A binder for this bacterial glucuronosyltransferase faced a mixed chemical problem. The target's C-terminal helix presented a strip of oily side chains flanked by arginines, so a partner had to cover hydrophobic surface while accommodating positive charge at its edges.

The target sequence: MIFVTVGAQMPFNRLIRAVDAWAGRTGRQDLFAQIGSGEYKPKHMKWTRFIKPGKFRQLFQDADAIVAHAGTGTILTALELGKPILVMPRRGDLQETRNDHQVATAKRFEEQGRVAVAYDEHSLILKLDELACLKPSNRIGTQASPELLERLRTFINSV

The starting binder, a 63-residue miniprotein: QRVYFFLSEKEIERLYKKFGPKWKEKLAEKFREEGFKAKLESEEIIFLIDEDGNEIVLFVEYN

Co-folded model of the target and the binder:
């Protein structure tokens, strides 16, 4: 699973659109996104607006990789759990945030060699392709069987 | 394979109405009766293993 998060407060449609388009083109069905207050609703991945802190950490633990805004808390959580992470920083000049704190944060962690960073959508897509080549540890493949998904949905609705 | 499966809000509401406050443990019990290995791992996750060894991370609460 790829966990996508932009935090709970600010929209980040530029990141969410790019990842959603990538999911659609690649046919991946194993993405889950926290989109916050953004108006763009993904078409090719499951999503929610808000996540309780305990669930947030569990999603990181269950993820094979993280794609996120460049929030310090998000980055530190991924590093604590040893998760591959790709970030795109929000930009003040695009009115995605009030200033360029995320750009500075992203540069700091990138310079330390601890985080992959995409500063624009084209770089994001290239690095998403690289991230997608990562294999789950000893897990069976990253794409769910349609038959298993249908069995689960049917059983849940029958109980 | 490992599958990530999310209950909808409508499904959660229906299960809560049917089974009450302990609906998550009841759902895990129903999966065990169907032949799954099932465990309520947290307030948000039921972990399942089917007969073929497929692992399912079932999200039973999210927002």

All structures and changes in binding described here came from computation, not experiment.

At the start, the binder's F5, L7, F31, F36 and I56 gathered around the target's L152 and I156. Binder E11 and E51 formed salt bridges with target R153 and R151, while binder R14 and K18 hydrogen-bonded to the backbone at the target's C-terminus. Each round was compared with the parent sequence, meaning the best design up to that point.

## Round 1: Y62A

Y62A removed an aromatic ring from the binder's tail, where it had only grazed target K55. Its predicted effect was to leave affinity about unchanged. The pose shifted and the alanine brushed target K46, suggesting that the ring had contributed little. The parent stayed.

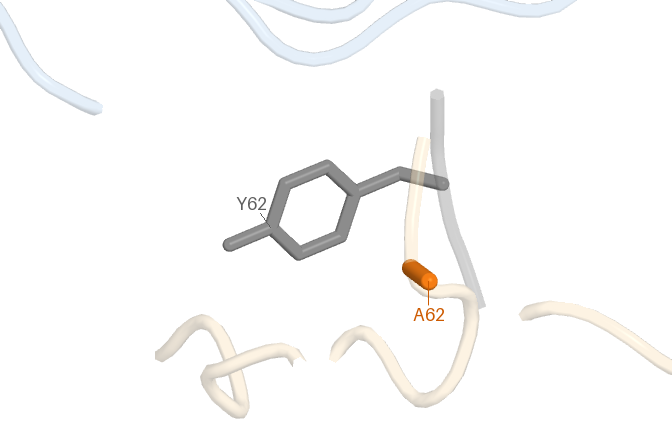
Binder mutation Y62A, with the old side chain gray and the new one orange; target residues, blue in these close-ups, are too distant to appear here. Throughout, dashed lines are the polar contacts of just the one model drawn; only those that persist from model to model count as bonds in the text.

## Round 2: F36E, E61A and N63R

Binder loop residue F36 had rested on target R151 and L152. In the tail, E61 had made a backbone hydrogen bond to target K55, and N63 had skimmed T48 and K55. The change to F36E, E61A and N63R seemed to hurt predicted binding, and was dropped. No reliable pose emerged. Replacing a ring with a carboxylate beside a leucine was a plausible cost, but it was not tested alone.

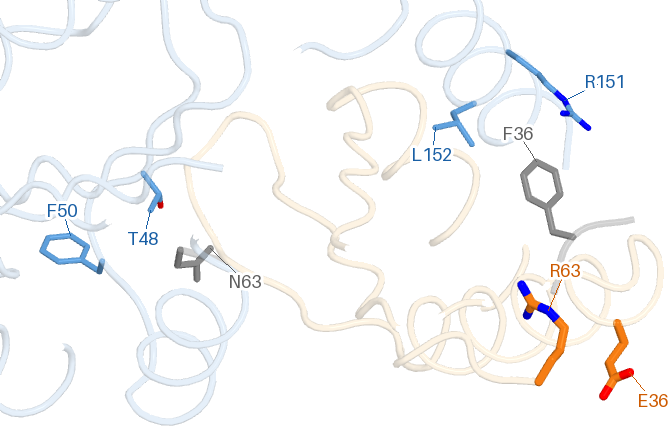
Binder mutations N63R and F36E with target T48, F50, R151 and L152.

## Round 3: Y4F and Y62H

Y4F removed a hydroxyl from a first-strand binder residue with no consistent target contact, while Y62H changed the ring near target K55. The substitutions were about neutral for computed affinity. In a shifted pose, F4 lay against target E80, H62 grazed target A8, and binder F6 gained a backbone hydrogen bond to target R153. With no net benefit, the parent was retained.

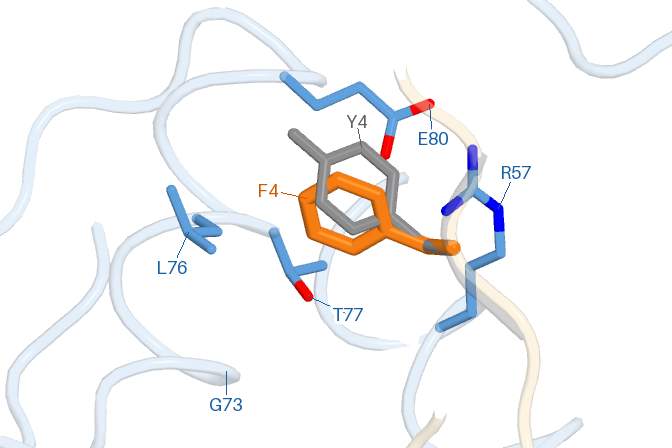
Binder mutation Y4F with target R57, G73, L76, T77 and E80.

## Round 4: F5Y, E44D and I45K

F5Y added a hydroxyl to the binder's first-strand ring that lay against target L149, L152, R153 and I156. E44D and I45K altered a loop and the third strand, at positions without lasting target contacts. The variant was predicted to roughly match the parent, which stayed. Its pose was uncertain, so the tie was weak evidence that this hydrophobic site tolerated a hydroxyl.

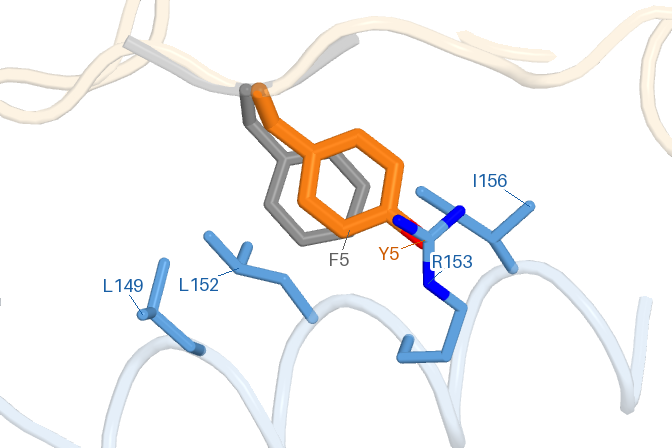
Binder mutation F5Y with target L149, L152, R153 and I156.

## Round 5: E61D and Y62Q

E61D shortened the binder residue whose backbone bonded to target K55, and Y62Q put an amide in place of the ring next door. This variant was expected to bind about as tightly as the parent, and was set aside. It could not be placed on the target with confidence, leaving no contacts to interpret.

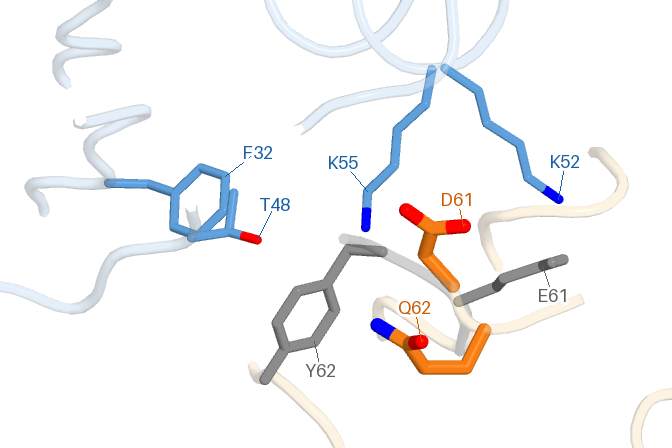
Binder mutations E61D and Y62Q with target F32, T48, K52 and K55.

## Round 6: N63H

N63H replaced the binder's last residue, which had been in faint contact with target T48 and K55. With the histidine, predicted affinity held steady. The pose moved, H63 lay against target W47 with a backbone hydrogen bond, and binder R2 paired with target D62. Contacts at a flexible chain end may have been worth little, and the parent remained.

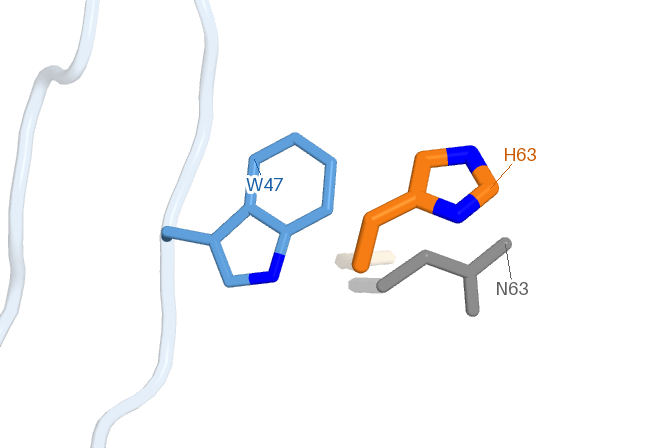
Binder mutation N63H with target W47.

## Round 7: I45Q

I45Q made a third-strand binder position polar, where isoleucine had found no regular partner on the target. In the model, it kept affinity roughly where it was. The glutamine leaned on target K55 in a shifted pose, but this uncharged contact apparently added little. It was not kept.

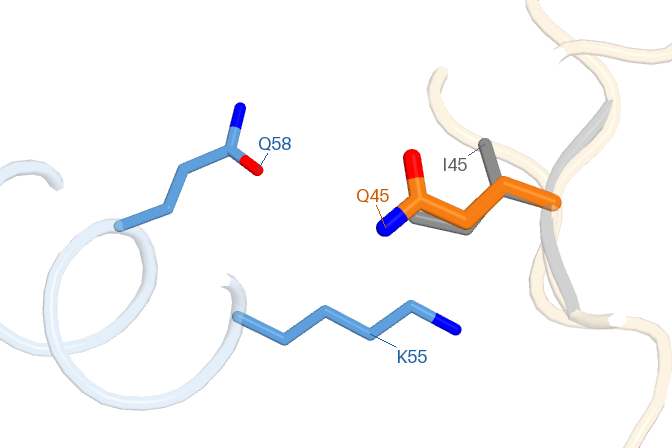
Binder mutation I45Q with target K55 and Q58.

## Round 8: F47D

F47D put an acid on the binder's third strand, replacing a ring that had not consistently reached the target. The change seemed to help predicted binding. As the pose shifted, D47 formed a salt bridge with target K55, while binder R2 met target Q58 and paired with D62. Trading an idle hydrophobe for a complementary charge probably favored this arrangement. The variant became the parent sequence.

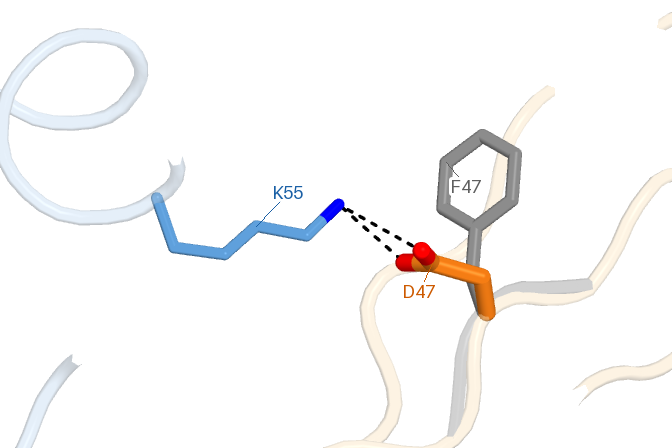
Binder mutation F47D with target K55.

## Round 9: E44V and Y62Q

Binder loop residue E44 had barely reached target T48 and F50, and Y62 by now had no stable contact. The E44V and Y62Q substitutions greatly enhanced computed affinity, and both were carried forward.

V44 settled against target F32 and T48, and Q62 against W47. Binder Y4 picked up target M1, while binder F6 exchanged its contacts with target F32 and R153 for D30 and L31. Binder E11 lost a hydrogen bond to target N157. Valine plausibly suited an aromatic neighbor better than glutamate had, though neither mutation was isolated.

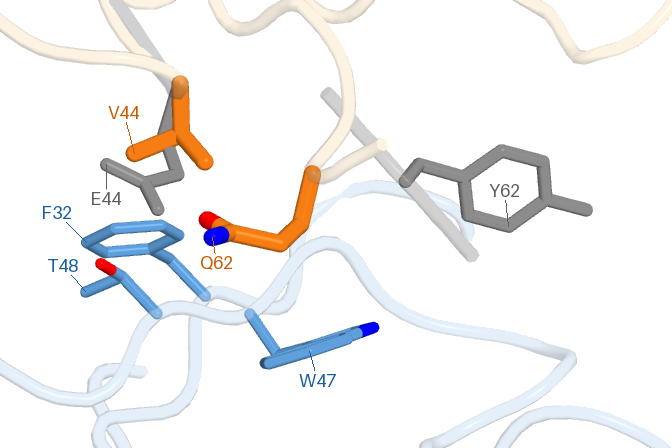
Binder mutations E44V and Y62Q with target F32, W47 and T48.

## Round 10: F6M and I45Y

F6M gave the binder's first strand a flexible side chain where a ring had touched target M1, D30, L31 and K46. I45Y enlarged the residue lying on target F32 and K55. The parent was predicted to be the better binder, and it stayed.

The variant adopted a different pose, with M6 on target T72 and G73, Y45 on R108, and binder Y4 on L76 and F109. Binder R2 lost its salt bridge to target D62. The new surface apparently did not repay what was given up.

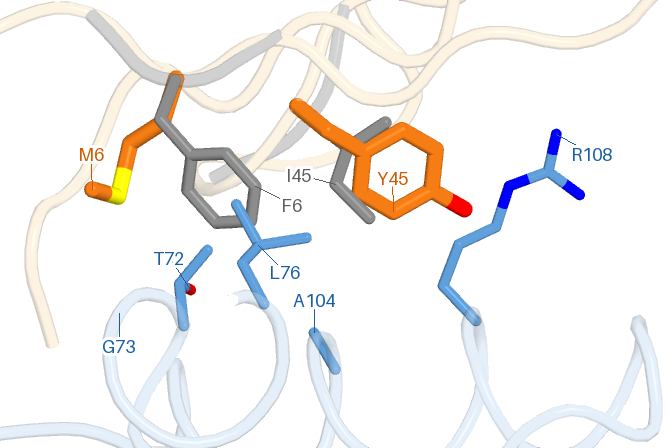
Binder mutations F6M and I45Y with target T72, G73, L76, A104 and R108.

## Round 11: S8T and V57D

S8T altered a binder loop residue at the fringe of target R153, and V57D charged a fourth-strand position that had skimmed target K55 and Q58. This variant was expected to bind far less tightly than the parent, and was discarded.

T8 still only brushed R153, while D57 formed a salt bridge with target R108 and a hydrogen bond with Q112. However, binder Y4 lost target M1 and L59, and binder F6 lost D30. The new polar contacts may have come at the expense of existing packing, although a cost from S8T could not be excluded.

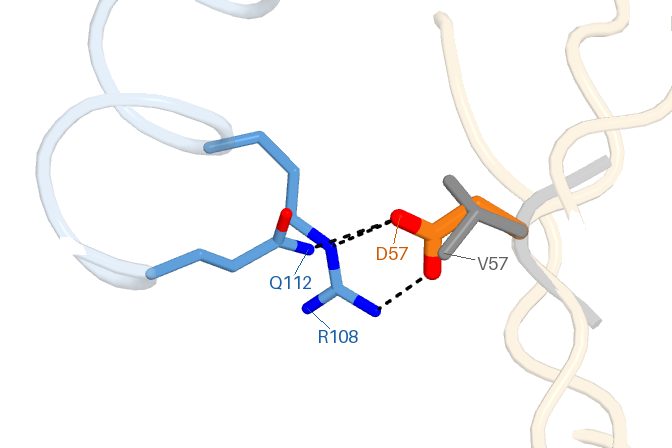
Binder mutation V57D with target R108 and Q112.

## Round 12: K22G, F31I and I45Y

F31I shrank a residue on the binder's second helix that had covered target L152, F155 and I156. K22G changed a loop residue with no persistent contact, and I45Y again replaced the isoleucine on target F32 and K55. With all three, predicted affinity fell sharply, so the parent stood. No dependable pose was found. Isoleucine may have underfilled the hydrophobic site, but the other mutations could also have been responsible.

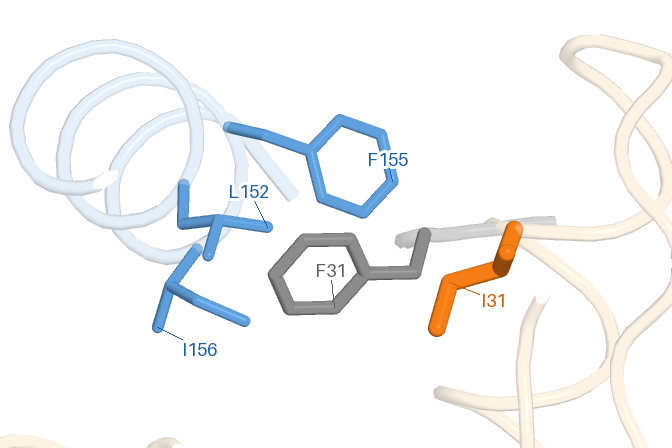
Binder mutation F31I with target L152, F155 and I156.

## Round 13: I45Y and E61D

I45Y, at the binder's contact with target F32 and K55, was combined with E61D, which shortened an acid now paired with target K46. Together they lowered modelled affinity steeply and were rejected. Y45 kept only K55, and D61 merely grazed target T48. Binder L7 also lost a backbone hydrogen bond to target K46, and binder E41 its salt bridge to K52. Losing both packing and charge pairs likely explained the drop.

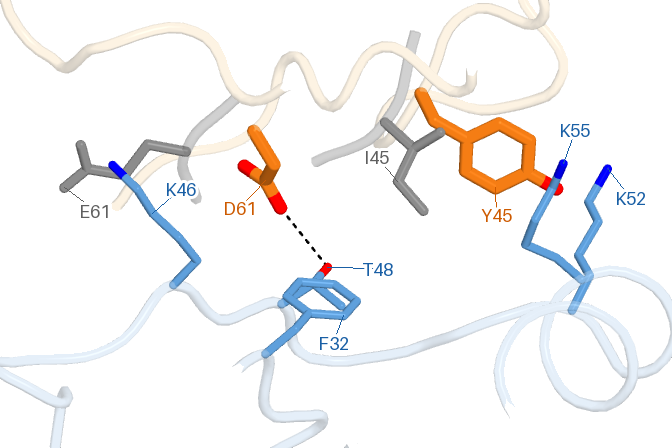
Binder mutations I45Y and E61D with target F32, K46, T48, K52 and K55.

## Round 14: D47N

D47N removed the charge from the binder's salt bridge to target K55 while preserving side-chain size. The change seemed to hurt predicted binding badly. N47 found no steady partner, the pose shifted, and binder R2 and Y4 lost their hold on target Q58, D62 and M1. This single mutation suggested that the charge itself supported the parent's pose, and D47 was kept.

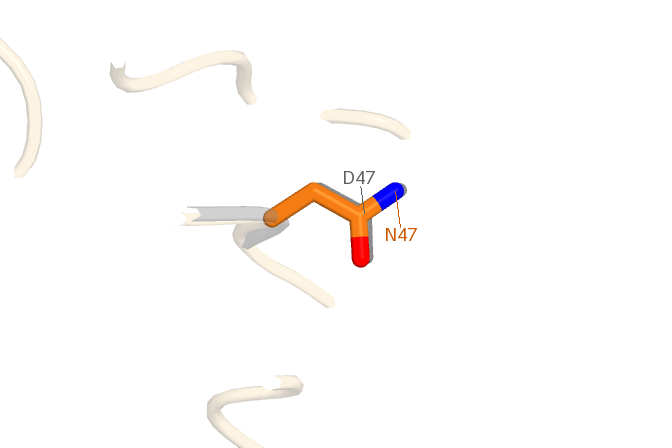
Binder mutation D47N, with no target residue near enough to be drawn.

## Round 15: F6M, I45Y and V57D

Three earlier mutations came together. Binder F6 had touched target M1, D30, L31 and K46, I45 had lain on F32 and K55, and V57 had grazed K55 and Q58. The F6M, I45Y and V57D substitutions enhanced predicted affinity, giving a new parent sequence.

As in round 10, the pose shifted to put M6 on target T72 and G73, Y45 on R108, and binder Y4 on L76 and F109. This time D57 also formed a salt bridge with R108, although binder R2 sat near that like charge. V57D was the only difference from round 10, so it turned a predicted loss into a gain. Given round 11, its salt bridge probably paid off only when the surrounding packing suited the same surface.

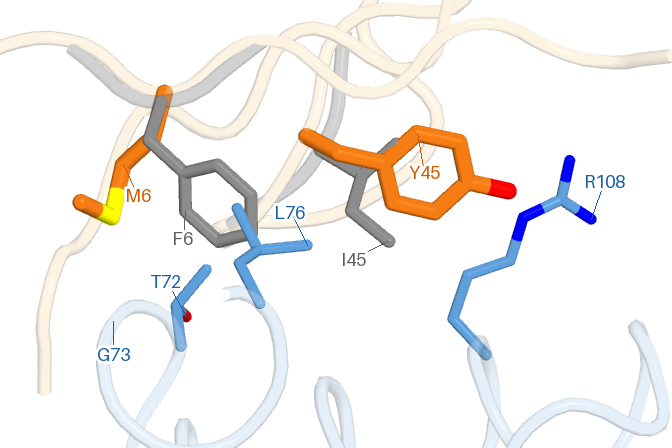
Binder mutations F6M and I45Y with target T72, G73, L76 and R108.

## Round 16: F59M and V60T

F59M replaced a ring on the binder's fourth strand that lay against target T72 and F109, and V60T made a neighbor without steady contacts more polar. The variant was predicted to outperform the parent, and took its place.

M59 kept the same partners and T60 gained none, while hydrogen bonds from binder E11 to target N157 and from the binder's N63 backbone to target Q102 disappeared. The contacts did not explain the gain, though a more adaptable methionine or a better-solvated threonine might have contributed.

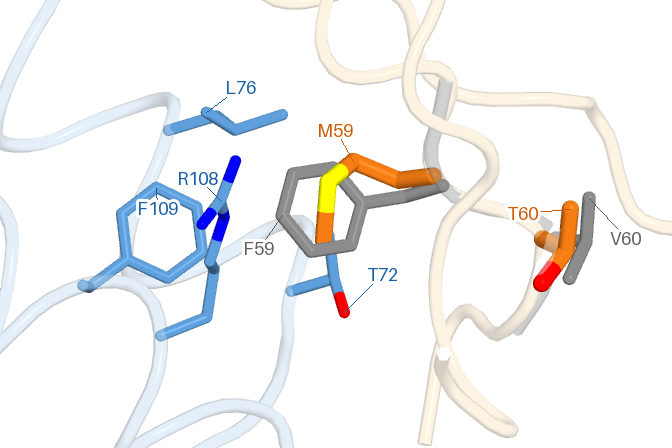
Binder mutations F59M and V60T with target T72, L76, R108 and F109.

## Round 17: F19M and E61L

F19M changed a residue on the binder's first helix that rested on target V159. E61L made a tail residue hydrophobic where it had touched target H101 and bonded through its backbone to T72. This variant was expected to bind much less tightly, and the parent was kept. Without a trustworthy pose, the loss could not be traced to either position.

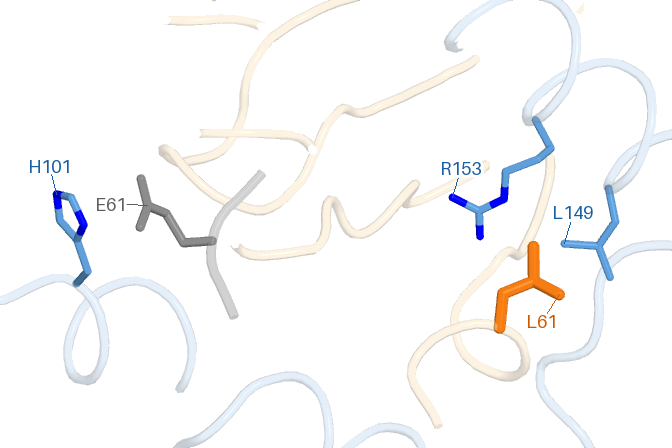
Binder mutation E61L with target H101, L149 and R153.

## The final design

The best design came from round 16 and carried F6M, E44V, I45Y, F47D, V57D, F59M, V60T and Y62Q. It was predicted to bind far better than the starting binder, with a confidently modelled interface.

Its sequence: QRVYFMLSEKEIERLYKKFGPKWKEKLAEKFREEGFKAKLESEVYIDLIDEDGNEIDLMTEQN

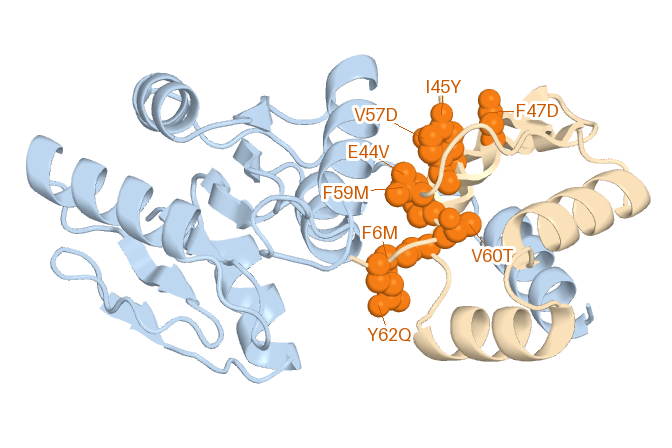
The final complex, with the target pale blue, the binder pale orange and the side chains that differ from the start as orange spheres.

The predictions favored keeping large hydrophobic side chains on the target's C-terminal helix. Binder F5, L7, F19, F31, F36 and I56 covered the strip from target L148 to V159, with acids at binder positions 11 and 51 facing the flanking arginines and R14 and K18 bonding to the terminal backbone.

They also favored a second patch, with binder Y4, M6 and M59 packed across target T72, G73, L76 and F109, and V44 on H101 and A104. There, target R108 was best served by tyrosine at binder position 45 together with aspartate at 57, which also hydrogen-bonded to target Q112. Binder D47 mattered in the earlier pose but had no steady contact in the final one, where its value went untested.

The predictions argued against installing only part of that second patch, since F6M with I45Y, and V57D with S8T, each fared worse than their parent. They also disfavored variants that replaced binder F19, F31 or F36, although those changes never came alone. Overall, they favored a well-covered hydrophobic strip, with acids placed against the target's basic residues and supported by neighboring packing.